# Antibody substitutions against a bacterial putative inner membrane protein

The target, a putative inner membrane protein from bacteria or one domain of it: MTTPCFRYQWDAAKALANRRKHGVSFDVAVGVFRDPLALTIADPAHSETEERWITLGVVPETGLLVVVHTWAEWSENEIDVRMISARRASRREQRDYEGGDL

The starting antibody Fv: VH: QVQLVQSGAEVKKPGASVKVSCKASGYTFTDYYINWMRQAPGQGLEWMGWIFPSSGGTTYADKFQGRVTFTLDTSISTAYMELSRLRSDDTAVYYCARFNSSPYGITALDIWGQGTLVTVSS VL: DVVMTQSPLSLPVTLGQPASISCRSSQSSPDPWQPDHLHWYLQKPGQSPQLLIYEVSNRFSGVPDRFSGSGSGTDFTLKISRVEAEDVGVYYCMQIINRRYTFGQGTKLEIK

The site combines a stretch from Val32 to Thr40 with strand residues such as Trp53, Thr55, His69 and Trp71, a loop at Pro60 and Glu61, and a segment from Tyr97 to Gly100. Target residues carry no prefix, while H: and L: mark the binder's heavy and light chains. Numbering is sequential along each chain and follows no antibody scheme.

Every structure and binding outcome here comes from computation, not measurement. Each step modifies the running best, initially the starting design, and is compared with it.

## Step 1

H:Thr107 lies in CDR-H3, and its contacts are unknown because the starting design cannot be placed reliably on the target. What does H:p.Thr107Trp do?

The variant outperforms the start in silico and becomes the running best. A defined complex emerges, with H:Trp107 against Arg34, Asp35 and Pro36. The broad indole probably covers this patch as a small threonine cannot.

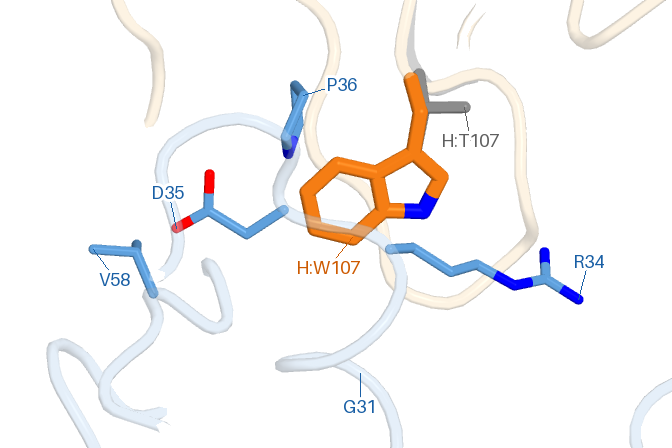
H:p.Thr107Trp near Arg34, Asp35 and Pro36, with the old binder laid onto the new pose, the old side chain gray, the new one orange and target residues blue. Here and below, any dashes link polar atoms that lie close in one sampled model; the text goes by what most predictions agree on, which may be fewer bonds.

## Step 2

In CDR-L1, L:Pro32 rests on Trp71, and L:Trp33 lies among Phe33, Thr40, Trp53, His69 and Trp71. How do L:p.Pro32Asp and L:p.Trp33Val fare together?

The pair is far inferior by the score and is dropped. The binder no longer has a reliable placement. Losing proline's rigidity, adding a charge beside Trp71 or shrinking the tryptophan could each contribute, and this step cannot separate them.

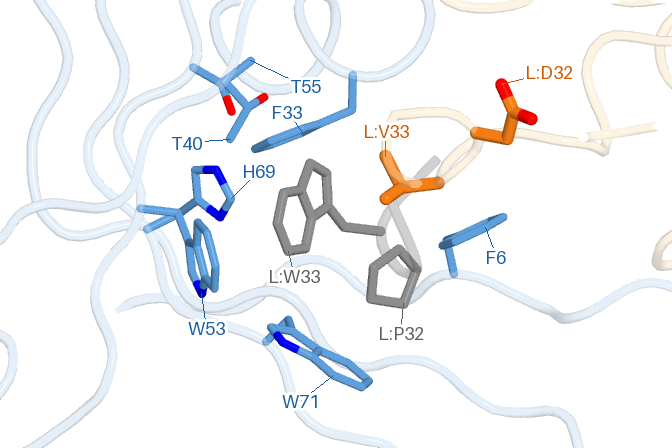
L:p.Pro32Asp and L:p.Trp33Val laid onto the earlier pose, near Phe33, Trp53 and Trp71.

## Step 3

H:Trp107 covers Arg34, Asp35 and Pro36. What follows from H:p.Trp107Asn?

Predicted affinity is far lower, so tryptophan stays. With asparagine, as with threonine, the binding geometry is uncertain. Despite its charged residues, this patch seems to favor a broad ring over a small polar group.

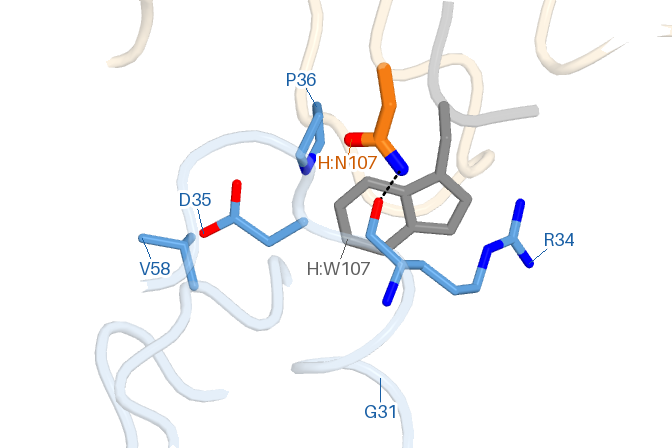
H:p.Trp107Asn beside Arg34, Asp35 and Pro36.

## Step 4

L:Trp33 occupies the largely aromatic pocket of Phe33, Thr40, Trp53, His69 and Trp71. How does L:p.Trp33Phe compare?

It underperforms by a wide margin in silico and is discarded. No dependable complex is modelled, which suggests that aromatic character alone is insufficient and that the indole's size or shape matters.

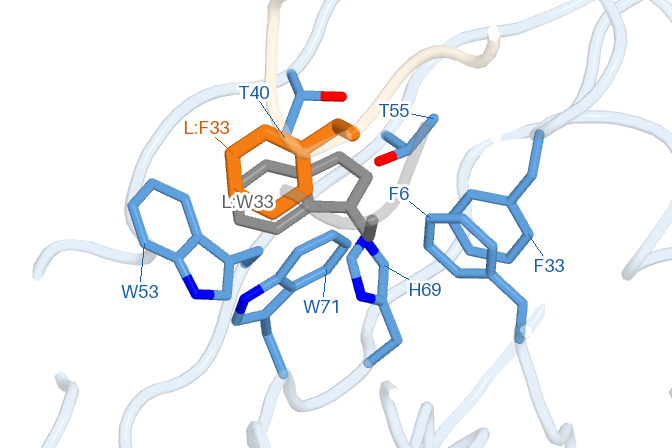
L:p.Trp33Phe among Phe33, Thr40, Trp53, His69 and Trp71.

## Step 5

H:Phe52, in CDR-H2, makes no consistent contact with the target. What is the effect of H:p.Phe52Ile?

The substitution is computed to be favorable and is carried forward. H:Ile52 only grazes Tyr97, so direct contacts explain little. A smaller side chain may let the loop sit more comfortably.

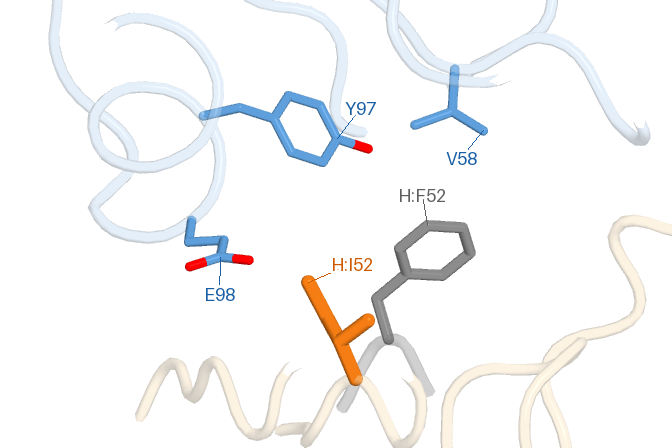
H:p.Phe52Ile with Val58, Tyr97 and Glu98.

## Step 6

In CDR-L1, L:Asp31 just reaches Thr40, while L:Gln34 brushes Phe6, Phe33, Asp35 and Ala38. What happens with L:p.Asp31Tyr and L:p.Gln34Phe together?

Predicted affinity is far higher, and both join the running best. L:Tyr31 hydrogen-bonds to the Thr40 backbone and lies against Thr40 and Trp53, while L:Phe34 settles against Phe33, Ala38 and Thr55. The rings probably bury nonpolar surface that the polar residues leave open, though neither substitution can be credited separately.

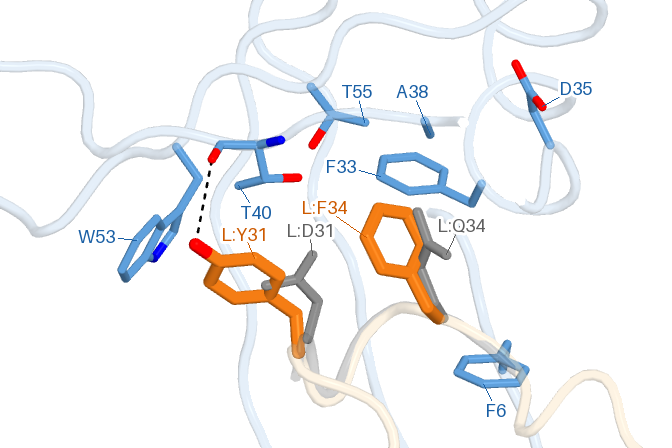
L:p.Asp31Tyr and L:p.Gln34Phe near Phe33, Ala38, Thr40, Trp53 and Thr55.

## Step 7

H:Ile106, in CDR-H3, has only glancing contact with Arg34. How does H:p.Ile106Met fare?

The two designs are about level by the score, and isoleucine is retained. Methionine finds no lasting contact, suggesting that neither side chain contributes much to the interface.

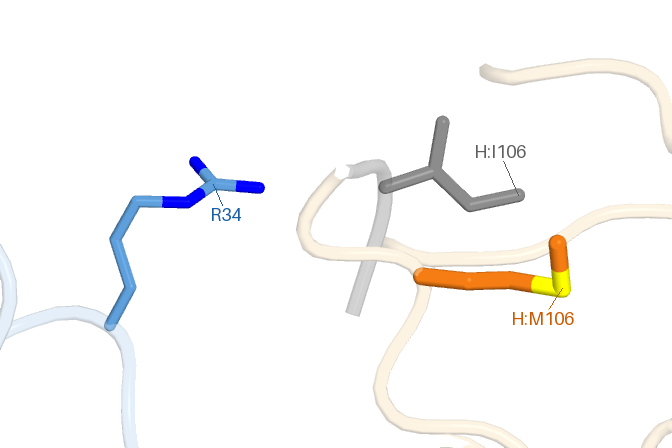
H:p.Ile106Met beside Arg34.

## Step 8

Now accompanied by L:Tyr31 and L:Phe34, L:Trp33 keeps its pocket contacts and also hydrogen-bonds to Thr40. What does L:p.Trp33Phe do in this setting?

It is inferior by the score and is not kept, though the setback is milder than in step 4. Phenylalanine touches the same residues without the hydrogen bond, and a salt bridge appears between L:Glu55 and Arg34. The neighboring rings may now hold the loop in place, while the smaller ring and missing bond probably account for the loss.

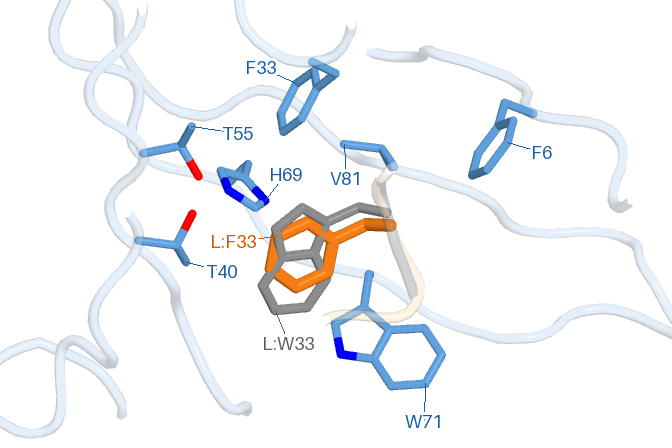
L:p.Trp33Phe with Phe33, Thr40, His69 and Trp71.

## Step 9

L:Trp33 offers its pocket both a ring surface and a hydrogen bond to Thr40. What comes of L:p.Trp33Tyr?

The substitution is computed to be strongly unfavorable and is rejected. The binder's position becomes uncertain. Tyrosine can donate a hydrogen bond, but its hydroxyl sits differently from the indole NH and may fit the pocket poorly.

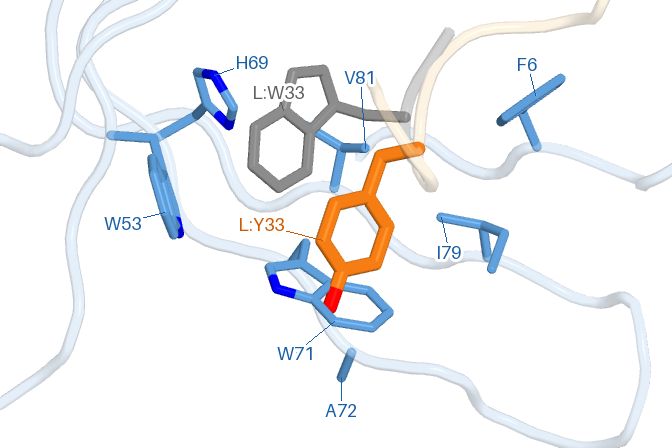
L:p.Trp33Tyr laid onto the earlier pose, near Trp53, His69, Trp71 and Val81.

## Step 10

L:Trp33 still contacts Phe33, Thr40, Trp53, His69 and Trp71. How does the aliphatic substitution L:p.Trp33Ile compare?

Predicted affinity is much lower, and tryptophan remains. Isoleucine touches Phe33, Trp71 and Val81 but misses Thr40, Trp53 and His69, and H:Pro103 loses its packing against Pro60. The pocket appears to need the reach of an indole as well as hydrophobicity.

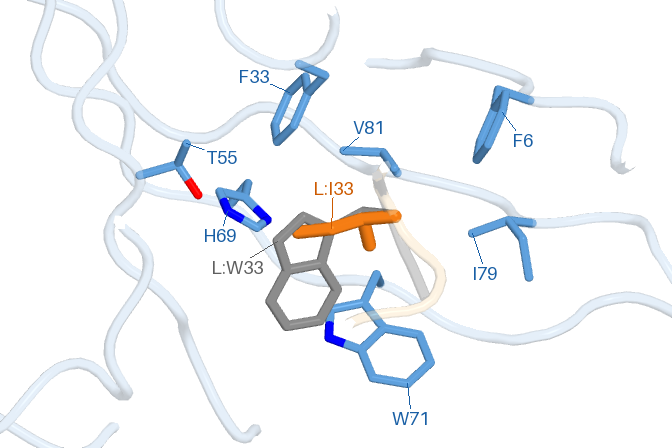
L:p.Trp33Ile near Phe33, His69, Trp71 and Val81.

## Step 11

L:Tyr31 bonds to the Thr40 backbone and leans on Thr40 and Trp53. What is the effect of L:p.Tyr31Asn?

The variant greatly underperforms in silico and is set aside. Asparagine merely skims Thr40, probably being too short to supply either the bond or the packing. This single substitution indicates that L:Tyr31 matters individually.

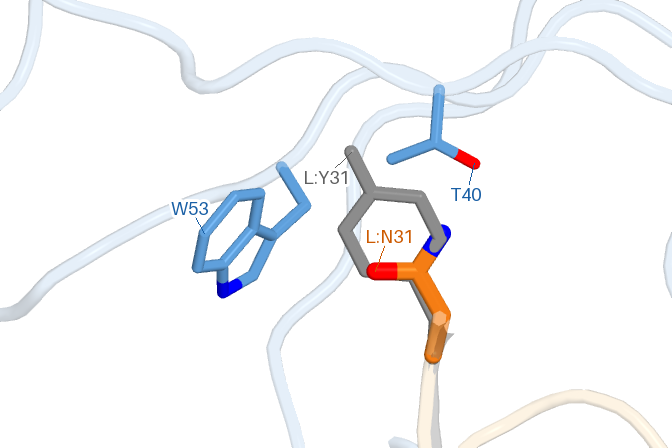
L:p.Tyr31Asn beside Thr40 and Trp53.

## Step 12

H:Tyr33, in CDR-H1, rests on Leu37 and hydrogen-bonds to Tyr97, while L:Tyr31 engages Thr40 and Trp53. What happens when H:p.Tyr33Pro accompanies L:p.Tyr31Asn?

By the score the pair is far inferior, and neither is kept. H:Pro33 has no stable target contact, and L:Asn31 hardly reaches Thr40. L:Trp33 loses its bond to Thr40, although L:Glu55 gains the salt bridge to Arg34. Since L:p.Tyr31Asn alone causes a large predicted loss, the proline's share is unclear.

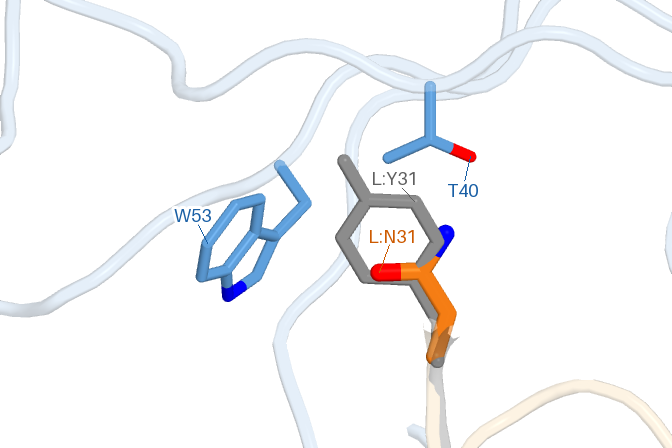
L:p.Tyr31Asn in the paired variant, with Thr40 and Trp53.

## Step 13

L:Tyr31 spans Thr40 and Trp53, and glutamine is one methylene longer than asparagine. How does L:p.Tyr31Gln fare?

It is computed to be unfavorable, though less so than asparagine, and tyrosine stays. Glutamine makes only faint contact with Thr40, and the bond from L:Trp33 to Thr40 disappears. Neither amide appears able to replace the ring against Trp53.

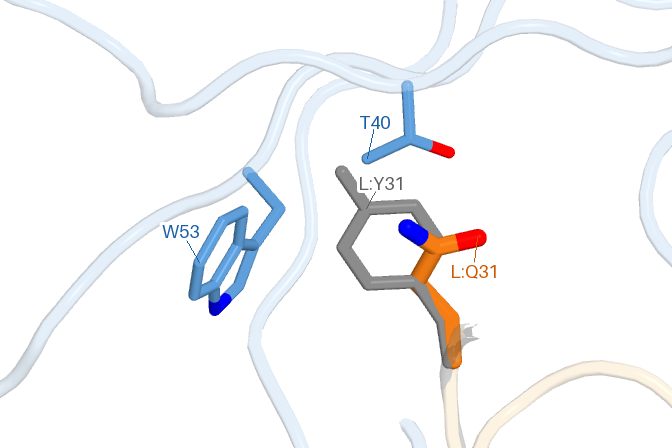
L:p.Tyr31Gln beside Thr40 and Trp53.

## Step 14

L:Arg99, in CDR-L3, hydrogen-bonds to the backbones of Leu37 and Tyr97 and lies along Leu37, Leu39 and Gly100. What does L:p.Arg99Trp do?

Predicted affinity is far lower, so arginine is retained. Tryptophan keeps the Leu37 bond and extends the packing to Tyr97 and Glu98, but loses the Tyr97 backbone bond. Arginine's flexible chain and guanidinium group probably bridge these separate segments in a way that added surface cannot replace.

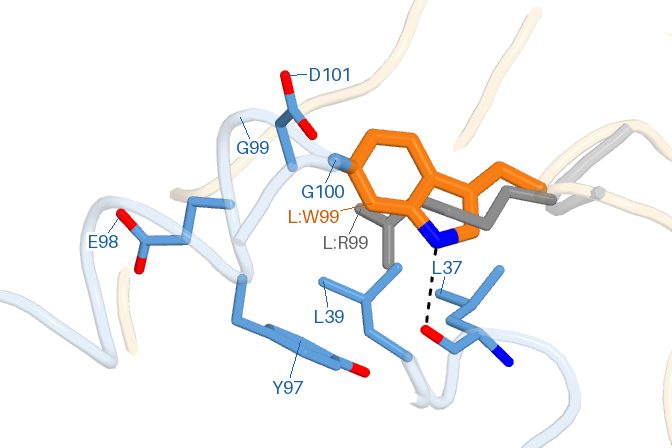
L:p.Arg99Trp among Leu37, Leu39, Tyr97, Glu98 and Gly100.

## Step 15

H:Ile106 grazes Arg34, and L:Ile96, in CDR-L3, sits against Pro36. What is the combined effect of H:p.Ile106Thr and L:p.Ile96Pro?

The pair underperforms in silico and is dropped. Both positions keep their contacts, while L:Trp33 loses its Thr40 bond and L:Glu55 forms the salt bridge to Arg34. Proline might alter the loop's shape, but the loss cannot be assigned to either substitution.

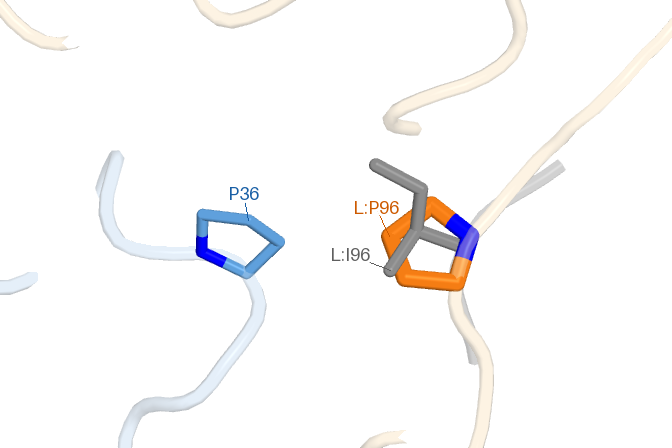
L:p.Ile96Pro beside Pro36.

## Step 16

L:Tyr101, in CDR-L3, has no persistent target contact. What follows when L:p.Tyr101Phe removes its hydroxyl?

The variant is superior by the score and becomes the running best. L:Phe101 also lacks steady target contact. Elsewhere, H:Phe99 gains packing against Leu37 and L:Arg99 gains a bond to the Glu98 backbone, while H:Trp107 no longer rests on Arg34. The benefit is probably indirect, through a rearrangement of nearby side chains.

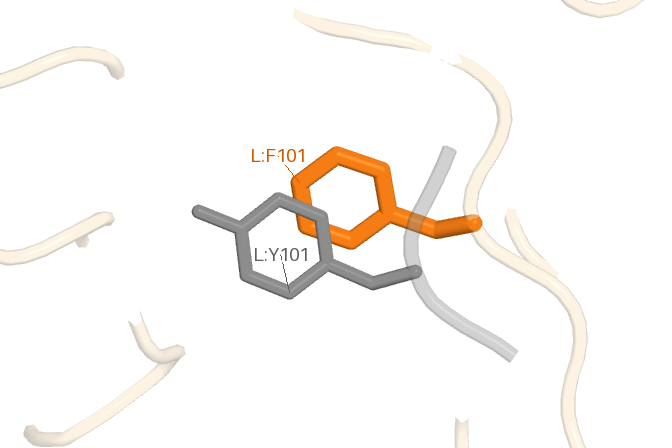
L:p.Tyr101Phe, with no target residue close enough to be drawn.

## The resulting design

The overall best is the design from step 16: VH: QVQLVQSGAEVKKPGASVKVSCKASGYTFTDYYINWMRQAPGQGLEWMGWIIPSSGGTTYADKFQGRVTFTLDTSISTAYMELSRLRSDDTAVYYCARFNSSPYGIWALDIWGQGTLVTVSS VL: DVVMTQSPLSLPVTLGQPASISCRSSQSSPYPWFPDHLHWYLQKPGQSPQLLIYEVSNRFSGVPDRFSGSGSGTDFTLKISRVEAEDVGVYYCMQIINRRFTFGQGTKLEIK

It carries H:p.Phe52Ile, H:p.Thr107Trp, L:p.Asp31Tyr, L:p.Gln34Phe and L:p.Tyr101Phe. It far outperforms the start in silico, and its interface is predicted with confidence.

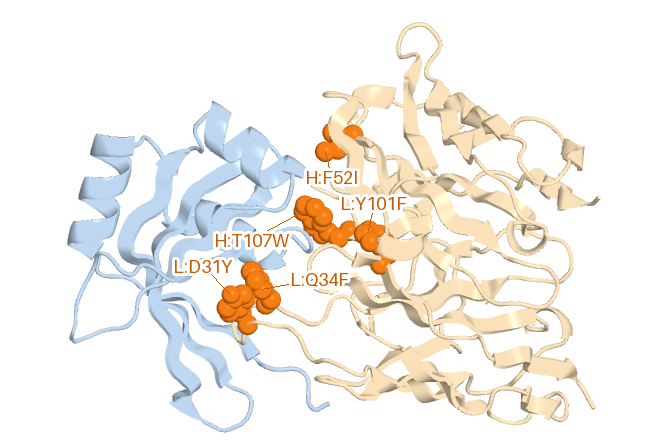
The whole final complex, with the target pale blue, the binder pale orange and side chains that differ from the start as orange spheres.

## What this target wants from a binder

The predictions favor an aromatic CDR-L1 against the surface around Phe33, Thr40, Trp53 and Trp71. L:Trp33 is preferred over phenylalanine, tyrosine and isoleucine, and L:Tyr31 over both amides. L:Phe34 and L:Pro32 extend the packing, although neither is tested alone.

Around Pro36 and Leu37, the predictions favor the broad ring of H:Trp107, along with L:Arg99 to link the Leu37 backbone to those of Tyr97 and Glu98. In the final model, H:Tyr33, H:Trp50 and H:Phe99 surround Leu37, while H:Ser55 hydrogen-bonds to Glu98 and H:Tyr104 to Glu61. Somewhat smaller nonpolar side chains are favored at H:Ile52, which ends up against Glu98, and at L:Phe101, just off the contact surface.

The predictions argue against small polar residues in place of H:Trp107 or L:Tyr31, against shrinking L:Trp33, and against trading the backbone bonding of L:Arg99 for bulk. An added contact is no guarantee of higher predicted affinity: each variant that gains the salt bridge between L:Glu55 and Arg34 still underperforms in silico.